# Side-chain replacements in a nanobody against 7,8-dihydroneopterin aldolase

Target, 7,8-dihydroneopterin aldolase from Oceanospirillales: MDKVLIEQLEVSTVIGVYEWEKQQPQPLIIDLAMDIDCTAAMQSDDLTDALDYAKVAELVTQYCNKEQFQLLEKLAGELIRLIFTEFSVAAVKIKIRKPQAIENGIAAVECFRTREQMN

Starting nanobody: EVKLVESGGGLVQPGGSLRLSCAASGGIFSMHSMGWYRQTPGKQRDLVADILAVGLTNYGDSVKGRFTISRDNTKNTVYLQMNSLKPEDTAVYYCARREPPGGIDEALRKHYWGQGTQVTVSS

Backbone model:
Amino acid sequence: MDKVLIEQLEVSTVIGVYEWEKQQPQPLIIDLAMDIDCTAAMQSDDLTDALDYAKVAELVTQYCNKEQFQLLEKLAGELIRLIFTEFSVAAVKIKIRKPQAIENGIAAVECFRTREQMN
Amino acid sequence: EVKLVESGGGLVQPGGSLRLSCAASGGIFSMHSMGWYRQTPGKQRDLVADILAVGLTNYGDSVKGRFTISRDNTKNTVYLQMNSLKPEDTAVYYCARREPPGGIDEALRKHYWGQGTQVTVSS
């Protein structure tokens, strides 16, 4: 399946279980891979046939800025739900890196869902 | 089948308040973005407010600060709290389920519509 990608989307999110994490946002780095058939857009060069990846990035950023979470898994699930409900994609893979979670490495979650799995 | 039933309209004086409700059925409510639109005779339906499945909200400029959209996923219901009502808010208000657009152009977005509820703001 063809994919549209957004790589290294930097967002600011209040996330974590510790009190200092609840008091201020921290940076997250998000990769998205969205399954969509690009055939029509390849032929037409028509905006009506394309996924609006700029709008995807905008909505993801807005959501992360406005909401608070404890778990990366919860944020991933909500972002997948956002994408499926606002865009006509068949599947979504999301990877969320939380650089401040551990001192000498980068914690991340990676989740994948098809639209059928959200039913 | 998608079914949307609005309620809560009526006649109110300027400065008053109303709360509109929209009960939705058909599909999984938490997987749908919802909106309130309004229409005066001879004009197109204008977006008043929308609320995404995940809870993000947007408002038309003329209602910001006065209207609040909310949803209750346990009751499959979306609400519009309308405060500080003005005569220009007079319209038929429609609940809508907003479908994902097929492309970049927002005009391609499809909707399922309710039947509408009249709101009249008159002294």
């Amino acid at each position: 399946m063809d994919k549209v990608l957004i790589e290294q989307l930097e967002v600011s999110t209040v996330i974590g279980v510790y009190e200092w994490e609840k008091q201020q946002p921290q940076p997250l780095i998000i990769d998205l891979a969205m399954d969509i058939d690009c055939t029509a857009a390849m032929q037409s060069d028509d905006l009506t046939d394309a996924l609006d990846y700029a709008k995807v990035a905008e909505l993801v950023t807005q959501y992360c800025n406005k909401e608070q979470f404890q778990l990366l898994e919860k944020l991933a699930g909500e972002l997948i739900r956002l994408i499926f409900t606002e865009f006509s994609v068949a599947a979504v893979k999301i990877k969320i890196r939380k650089p401040q979670a551990i001192e000498n490495g980068i914690a991340a979650v990676e989740c994948f869902r098809t639209r059928e799995q959200m039913n | 089948e998608v079914k949307l039933v609005e309620s809560g309209g009526g006649l109110v004086q300027p400065g008053g308040s109303l709360r509109l409700s929209c009960a939705a059925s058909g599909g999984i409510f938490s997987m749908h973005s919802m909106g309130w639109y309004r229409q005066t005779p001879g004009k197109q339906r204008d977006l008043v407010a929308d609320i995404l499945a995940v809870g993000l909200t947007n408002y038309g400029d003329s209602v910001k600060g006065r209207f609040t959209i909310s949803r209750d996923n346990t009751k499959n219901t979306v609400y519009l709290q309308m405060n500080s009502l003005k005569p220009e808010d007079t319209a038929v208000y429609y609940c809508a389920r907003r479908e994902p657009p097929g492309g970049i152009d927002e005009a391609l977005r499809k909707h399922y519509w309710g039947q509408g509820t009249q709101v009249t703001v008159s002294s």

Residues are numbered sequentially along each chain, not by an antibody scheme. In the starting model, the binder's CDR1 loop lay against target R81, T85, E86, M118 and N119. CDR2 covered a helical surface that included target L59, Y63 and L82, while CDR3 reached target E86 to S88 and the stretch from L47 to D52. All structures and outcomes described here were computed, and none was tested experimentally.

Each design was compared with its parent, the best design up to that point.

## L52N/G102Y

Binder L52 in CDR2 rested against target L59 and E86, and binder G102 in CDR3 grazed target T48. Relative to the parent, L52N/G102Y was predicted to bind far worse and was discarded. No reliable pose emerged. Either the loss of a nonpolar contact or the added aromatic bulk could have been responsible.

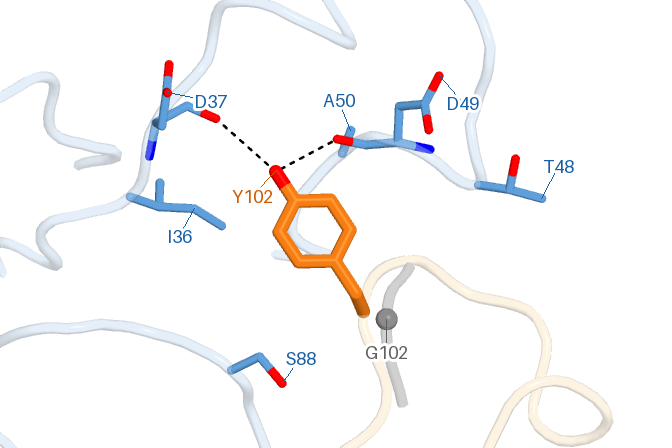
G102Y near target T48, D49, A50 and S88, with the old side chain gray, the new one orange and target residues blue. These views use one predicted model apiece and draw its polar contacts as dashes; only those that persist from model to model count as bonds in the text.

## S33Y

Binder S33 in CDR1 formed a hydrogen bond with target E86. The S33Y form was expected to grip the target far less tightly and was dropped. It could not be placed with confidence. Tyrosine retains a hydroxyl, but its ring was probably too large to offer it from the same spot.

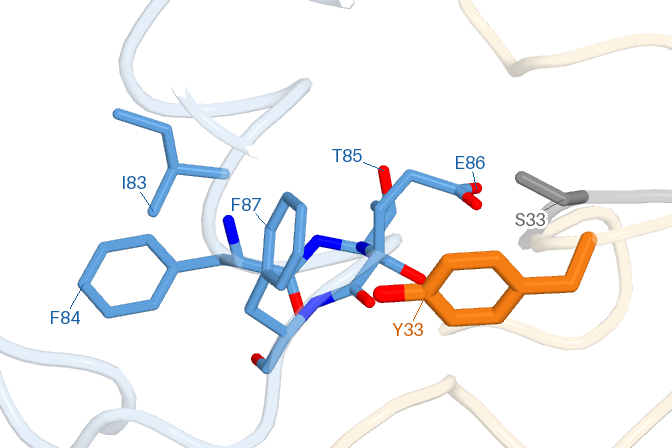
S33Y laid onto the parent's pose, beside target T85, E86 and F87.

## S33Q/L56V

This design replaced the same serine, the partner of target E86, along with binder L56, which lay against target Q62 and Y63 from CDR2. The prediction flagged a large loss of affinity, and the parent was kept. The binding geometry was uncertain. A need for a small residue at position 33 would fit both glutamine and tyrosine, although L56V may have contributed.

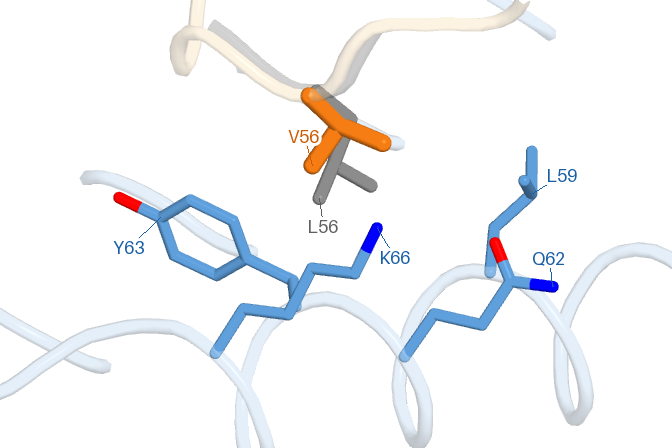
L56V laid onto the parent's pose, with target L59, Q62, Y63 and K66.

## L56V/G103V

The leucine touching target Q62 and Y63 was again shortened, now with a replacement at binder G103, a CDR3 residue that skimmed target L47, T48 and A50. The takeaway was that predicted binding deteriorated sharply, so neither was retained. No dependable pose was obtained. Valine might have fallen short of the target helix or restricted CDR3, and the two effects could not be separated.

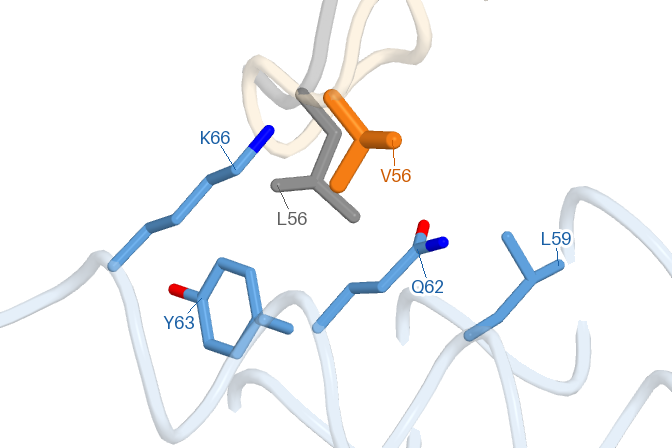
L56V near target L59, Q62, Y63 and K66.

## G103L

Here only the glycine bordering target L47, T48 and A50 was replaced. Compared with the parent, G103L was predicted to bind worse and was set aside.

L103 merely brushed target S88. Binder R98 gained a salt bridge to target E86, and binder P101 settled against target S88. However, binder P100 lost contact with target E86 and F87, and binder I104 lost its backbone hydrogen bond to target L47. The loop apparently rearranged, suggesting that glycine's small size or flexibility mattered.

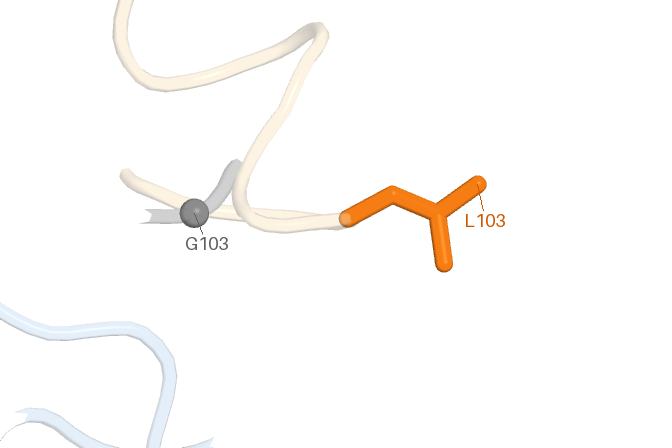
G103L with the parent laid onto the new pose and no target residue close enough to draw.

## S30Q/M31R

In CDR1, binder S30 made a backbone hydrogen bond to target R81, while binder M31 nestled among target R81, T85 and M118. The S30Q/M31R form was computed to hold the target far less tightly and was rejected. No trustworthy pose was found. Repulsion between the new arginine and target R81 was plausible, but glutamine could also have been at fault.

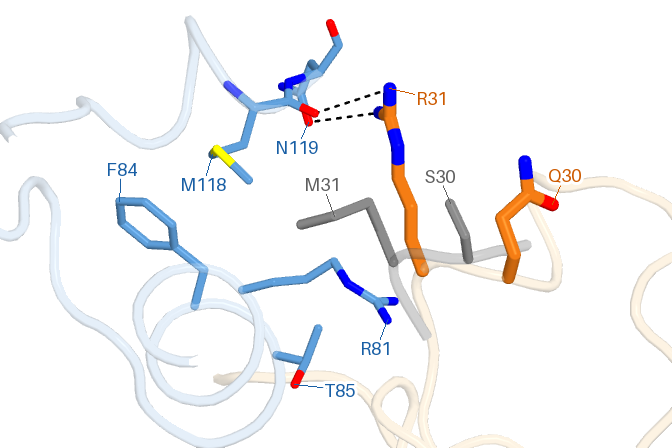
S30Q/M31R near target R81, T85, M118 and N119.

## H111Y

Binder H111 in CDR3 had no steady contact with the target. H111Y registered a predicted gain in affinity and became the parent.

The tyrosine made no steady contact either. Binder R98 gained a salt bridge to target E86, while binder I104 exchanged its contacts with target L47 and D52 for one with D49. An indirect effect on loop shape was possible, but the contacts did not clearly explain the gain.

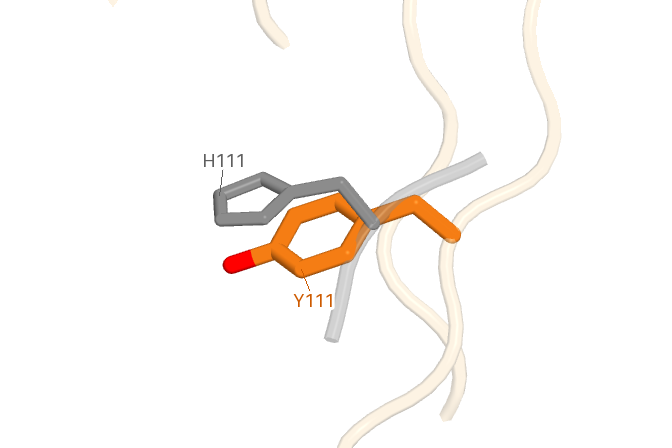
H111Y, with no target residue near enough to draw.

## D105N

Binder D105 in CDR3 only grazed target T48. When D105N removed its charge, predicted binding held about steady, and the parent stayed. The asparagine had no persistent target contact, suggesting that the charge had contributed little.

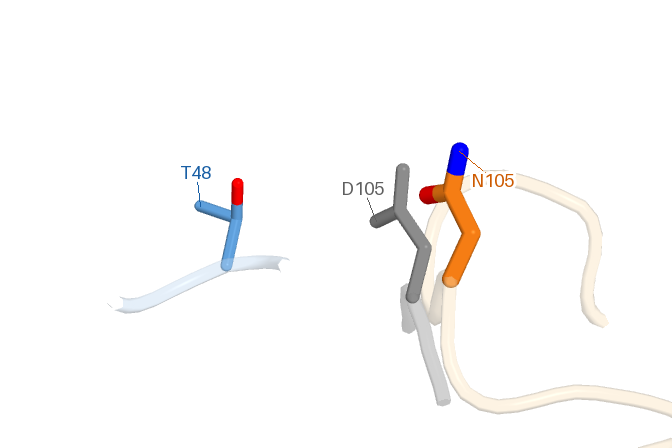
D105N beside target T48.

## P101R

Binder P101 in CDR3 lay against target E86, F87 and S88. Relative to the parent, P101R was predicted to bind better and was carried forward.

The arginine formed a salt bridge with target E86 and backbone-to-backbone hydrogen bonds with E86 and S88. It also touched target F87 and K55, despite the lysine's like charge. Binder P100 gained contact with target T85, and binder I104 recovered its hold on target L47. Proline lacks a backbone NH, so the benefit may have come from freeing the main chain to pair with the target.

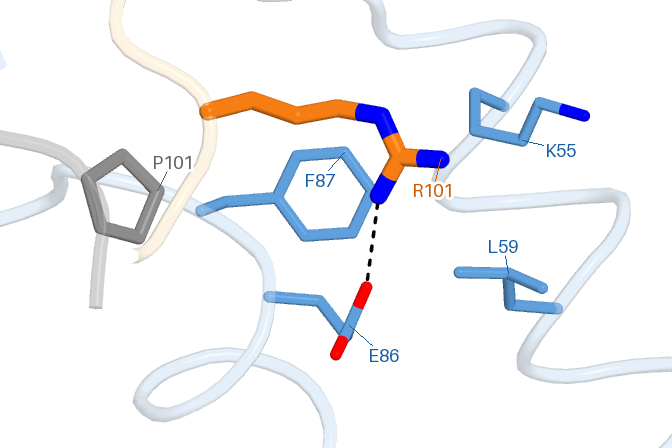
P101R with the parent laid onto the new pose, near target K55, L59, E86 and F87.

## G102S/I104L

In CDR3, binder G102 lightly touched target T48 and S88. Binder I104 rested on target L47, A50 and D52, with backbone hydrogen bonds to L47 and A50. The G102S/I104L form was predicted to grip more tightly and became the parent.

S102 remained peripheral, and L104 kept the packing and the bond to target L47. The backbone bond to target A50 now came from binder G103. Binder R101 left target K55 for a salt bridge with target D52, while binder P100 lost contact with target E86. The loop may have been better seated, though neither replacement could be credited alone.

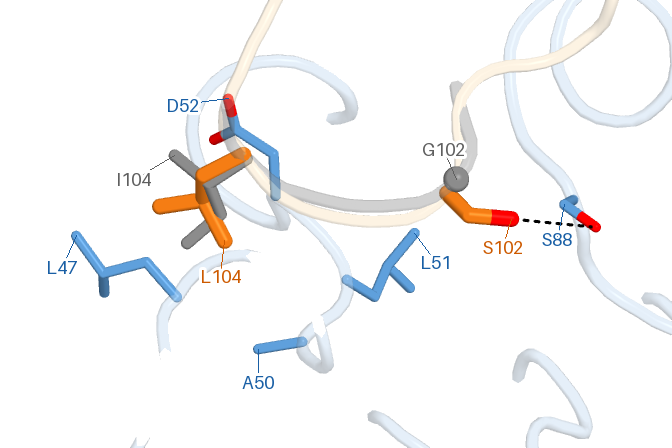
G102S/I104L near target L47, A50, D52 and S88.

## L52V

Binder L52 in CDR2 leaned on target E86. The prediction for L52V signalled a loss of affinity, so leucine stayed. Valine still touched E86, and binder R101 gained contact with target F87. However, binder R109 lost its salt bridge to target E86, and binder G103 its bond to target A50. Leucine's longer nonpolar side chain may have supported CDR3, which would also fit the earlier design containing L52N.

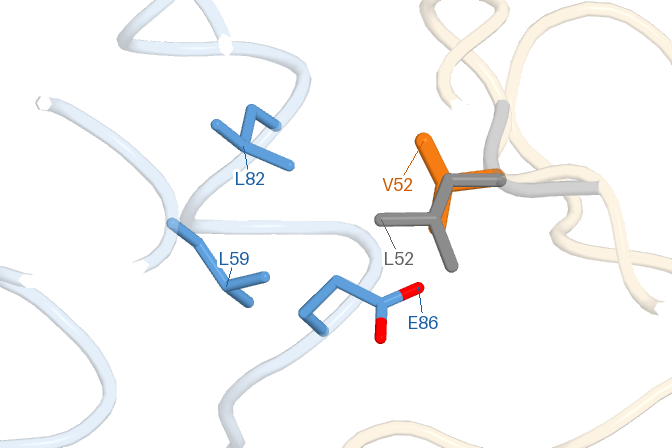
L52V beside target L59, L82 and E86.

## P100H

Binder P100 in CDR3 sat against target T85, F87 and S88. The upshot of P100H was a steep decline in predicted binding, and it was discarded.

Histidine touched target E86, F87 and S88. Binder R101 moved from target D52 back toward the positive K55, and binder G103 lost its bond to target A50. The compact, rigid proline probably maintained a loop shape that histidine could not.

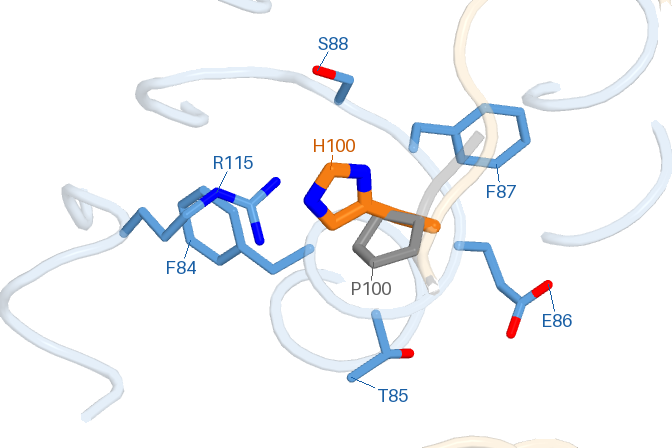
P100H near target T85, E86, F87, S88 and R115.

## R101L

Binder R101 touched target D52 and formed a salt bridge with it, while its backbone paired with target E86 and S88. Relative to the parent, R101L was expected to bind about equally well and was not adopted. Leucine lost the D52 interactions but preserved the backbone bonds, implying that these mattered more than the charge.

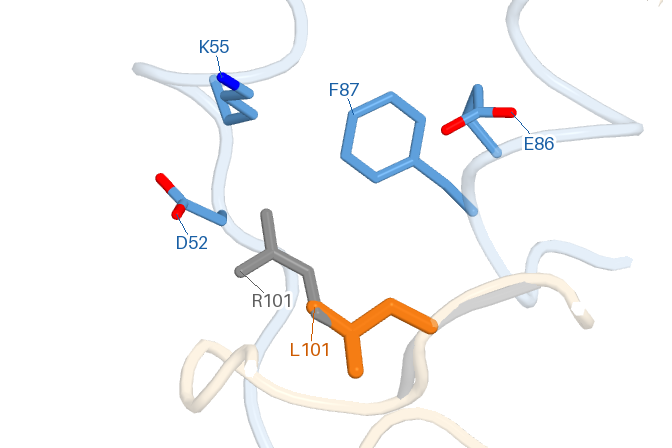
R101L near target D52, K55, E86 and F87.

## R101K

The same arginine, salt-bridged to target D52, was replaced with lysine. The R101K form was modelled as gripping about as tightly, and arginine was retained. Lysine reproduced both the D52 contacts and the backbone bonds. The similar results for arginine, leucine and lysine again pointed to the main chain.

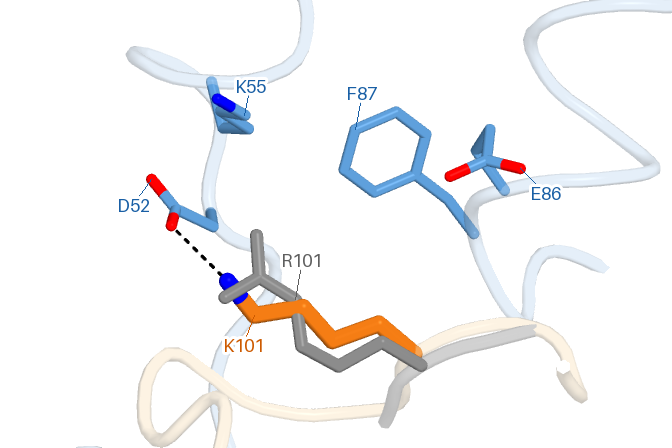
R101K near target D52, K55, E86 and F87.

## L104S

Binder L104 lay on target L47, A50 and D52, with a backbone bond to L47. The prediction indicated little change in affinity for L104S, and the parent stood.

Serine still touched target L47 and D52, and it hydrogen-bonded to the target backbone at L47, A50 and D52. Binder D105 gained contact with target T48, while binder G103 lost its bond to A50 and binder R101 its packing against D52. New polar bonds probably compensated for the smaller nonpolar surface.

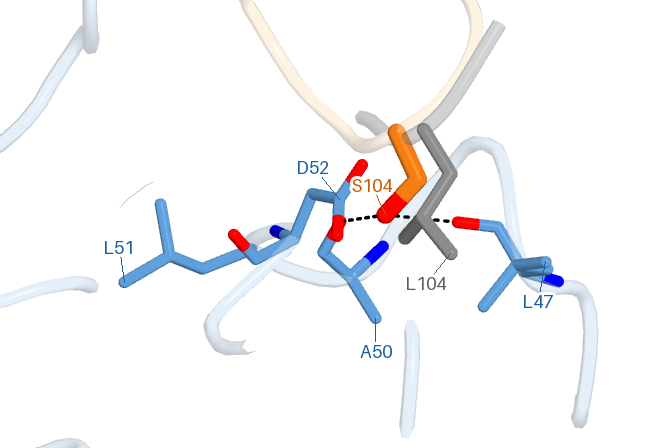
L104S beside target L47, A50, L51 and D52.

## P101R/G102S/I104L/H111Y

The best design overall, predicted to bind far better than the starting nanobody, was: EVKLVESGGGLVQPGGSLRLSCAASGGIFSMHSMGWYRQTPGKQRDLVADILAVGLTNYGDSVKGRFTISRDNTKNTVYLQMNSLKPEDTAVYYCARREPRSGLDEALRKYYWGQGTQVTVSS

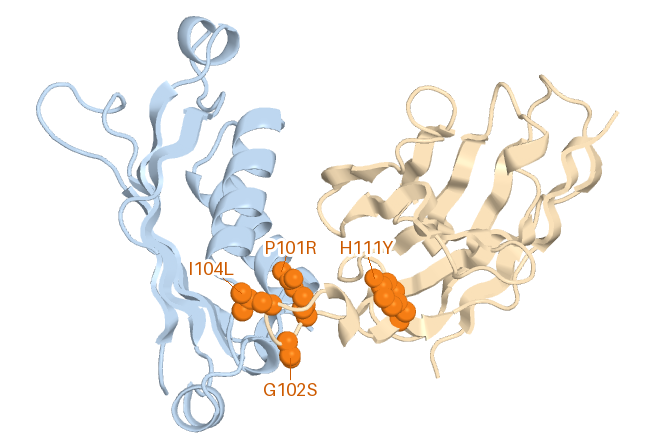
The final complex, with the target pale blue, the binder pale orange and the P101R/G102S/I104L/H111Y side chains as orange spheres.

In this confidently modelled interface, target E86 was a hub, hydrogen-bonded by binder S33, touched by binder L52 and salt-bridged by binder R98 and R109. Binder M31, V54 and L56 supplied nonpolar contacts around target R81, T85 and Y63, although their individual importance was not isolated.

The predictions favored a small polar residue at binder position 33, leucine at 52, and a CDR3 able to pair with the target backbone. That meant proline at 100, glycine at 103 and a residue with a backbone NH at 101, where arginine, lysine and leucine served alike. Position 104 accepted leucine's packing or serine's hydrogen bonds, and tyrosine was preferred to histidine at 111 despite making no steady contact.

The predictions argued against bulk at binder positions 33, 100 and 103, and against shortening L52. Designs containing L56V, G102Y or S30Q/M31R were also disfavored, but those replacements were only examined in combination.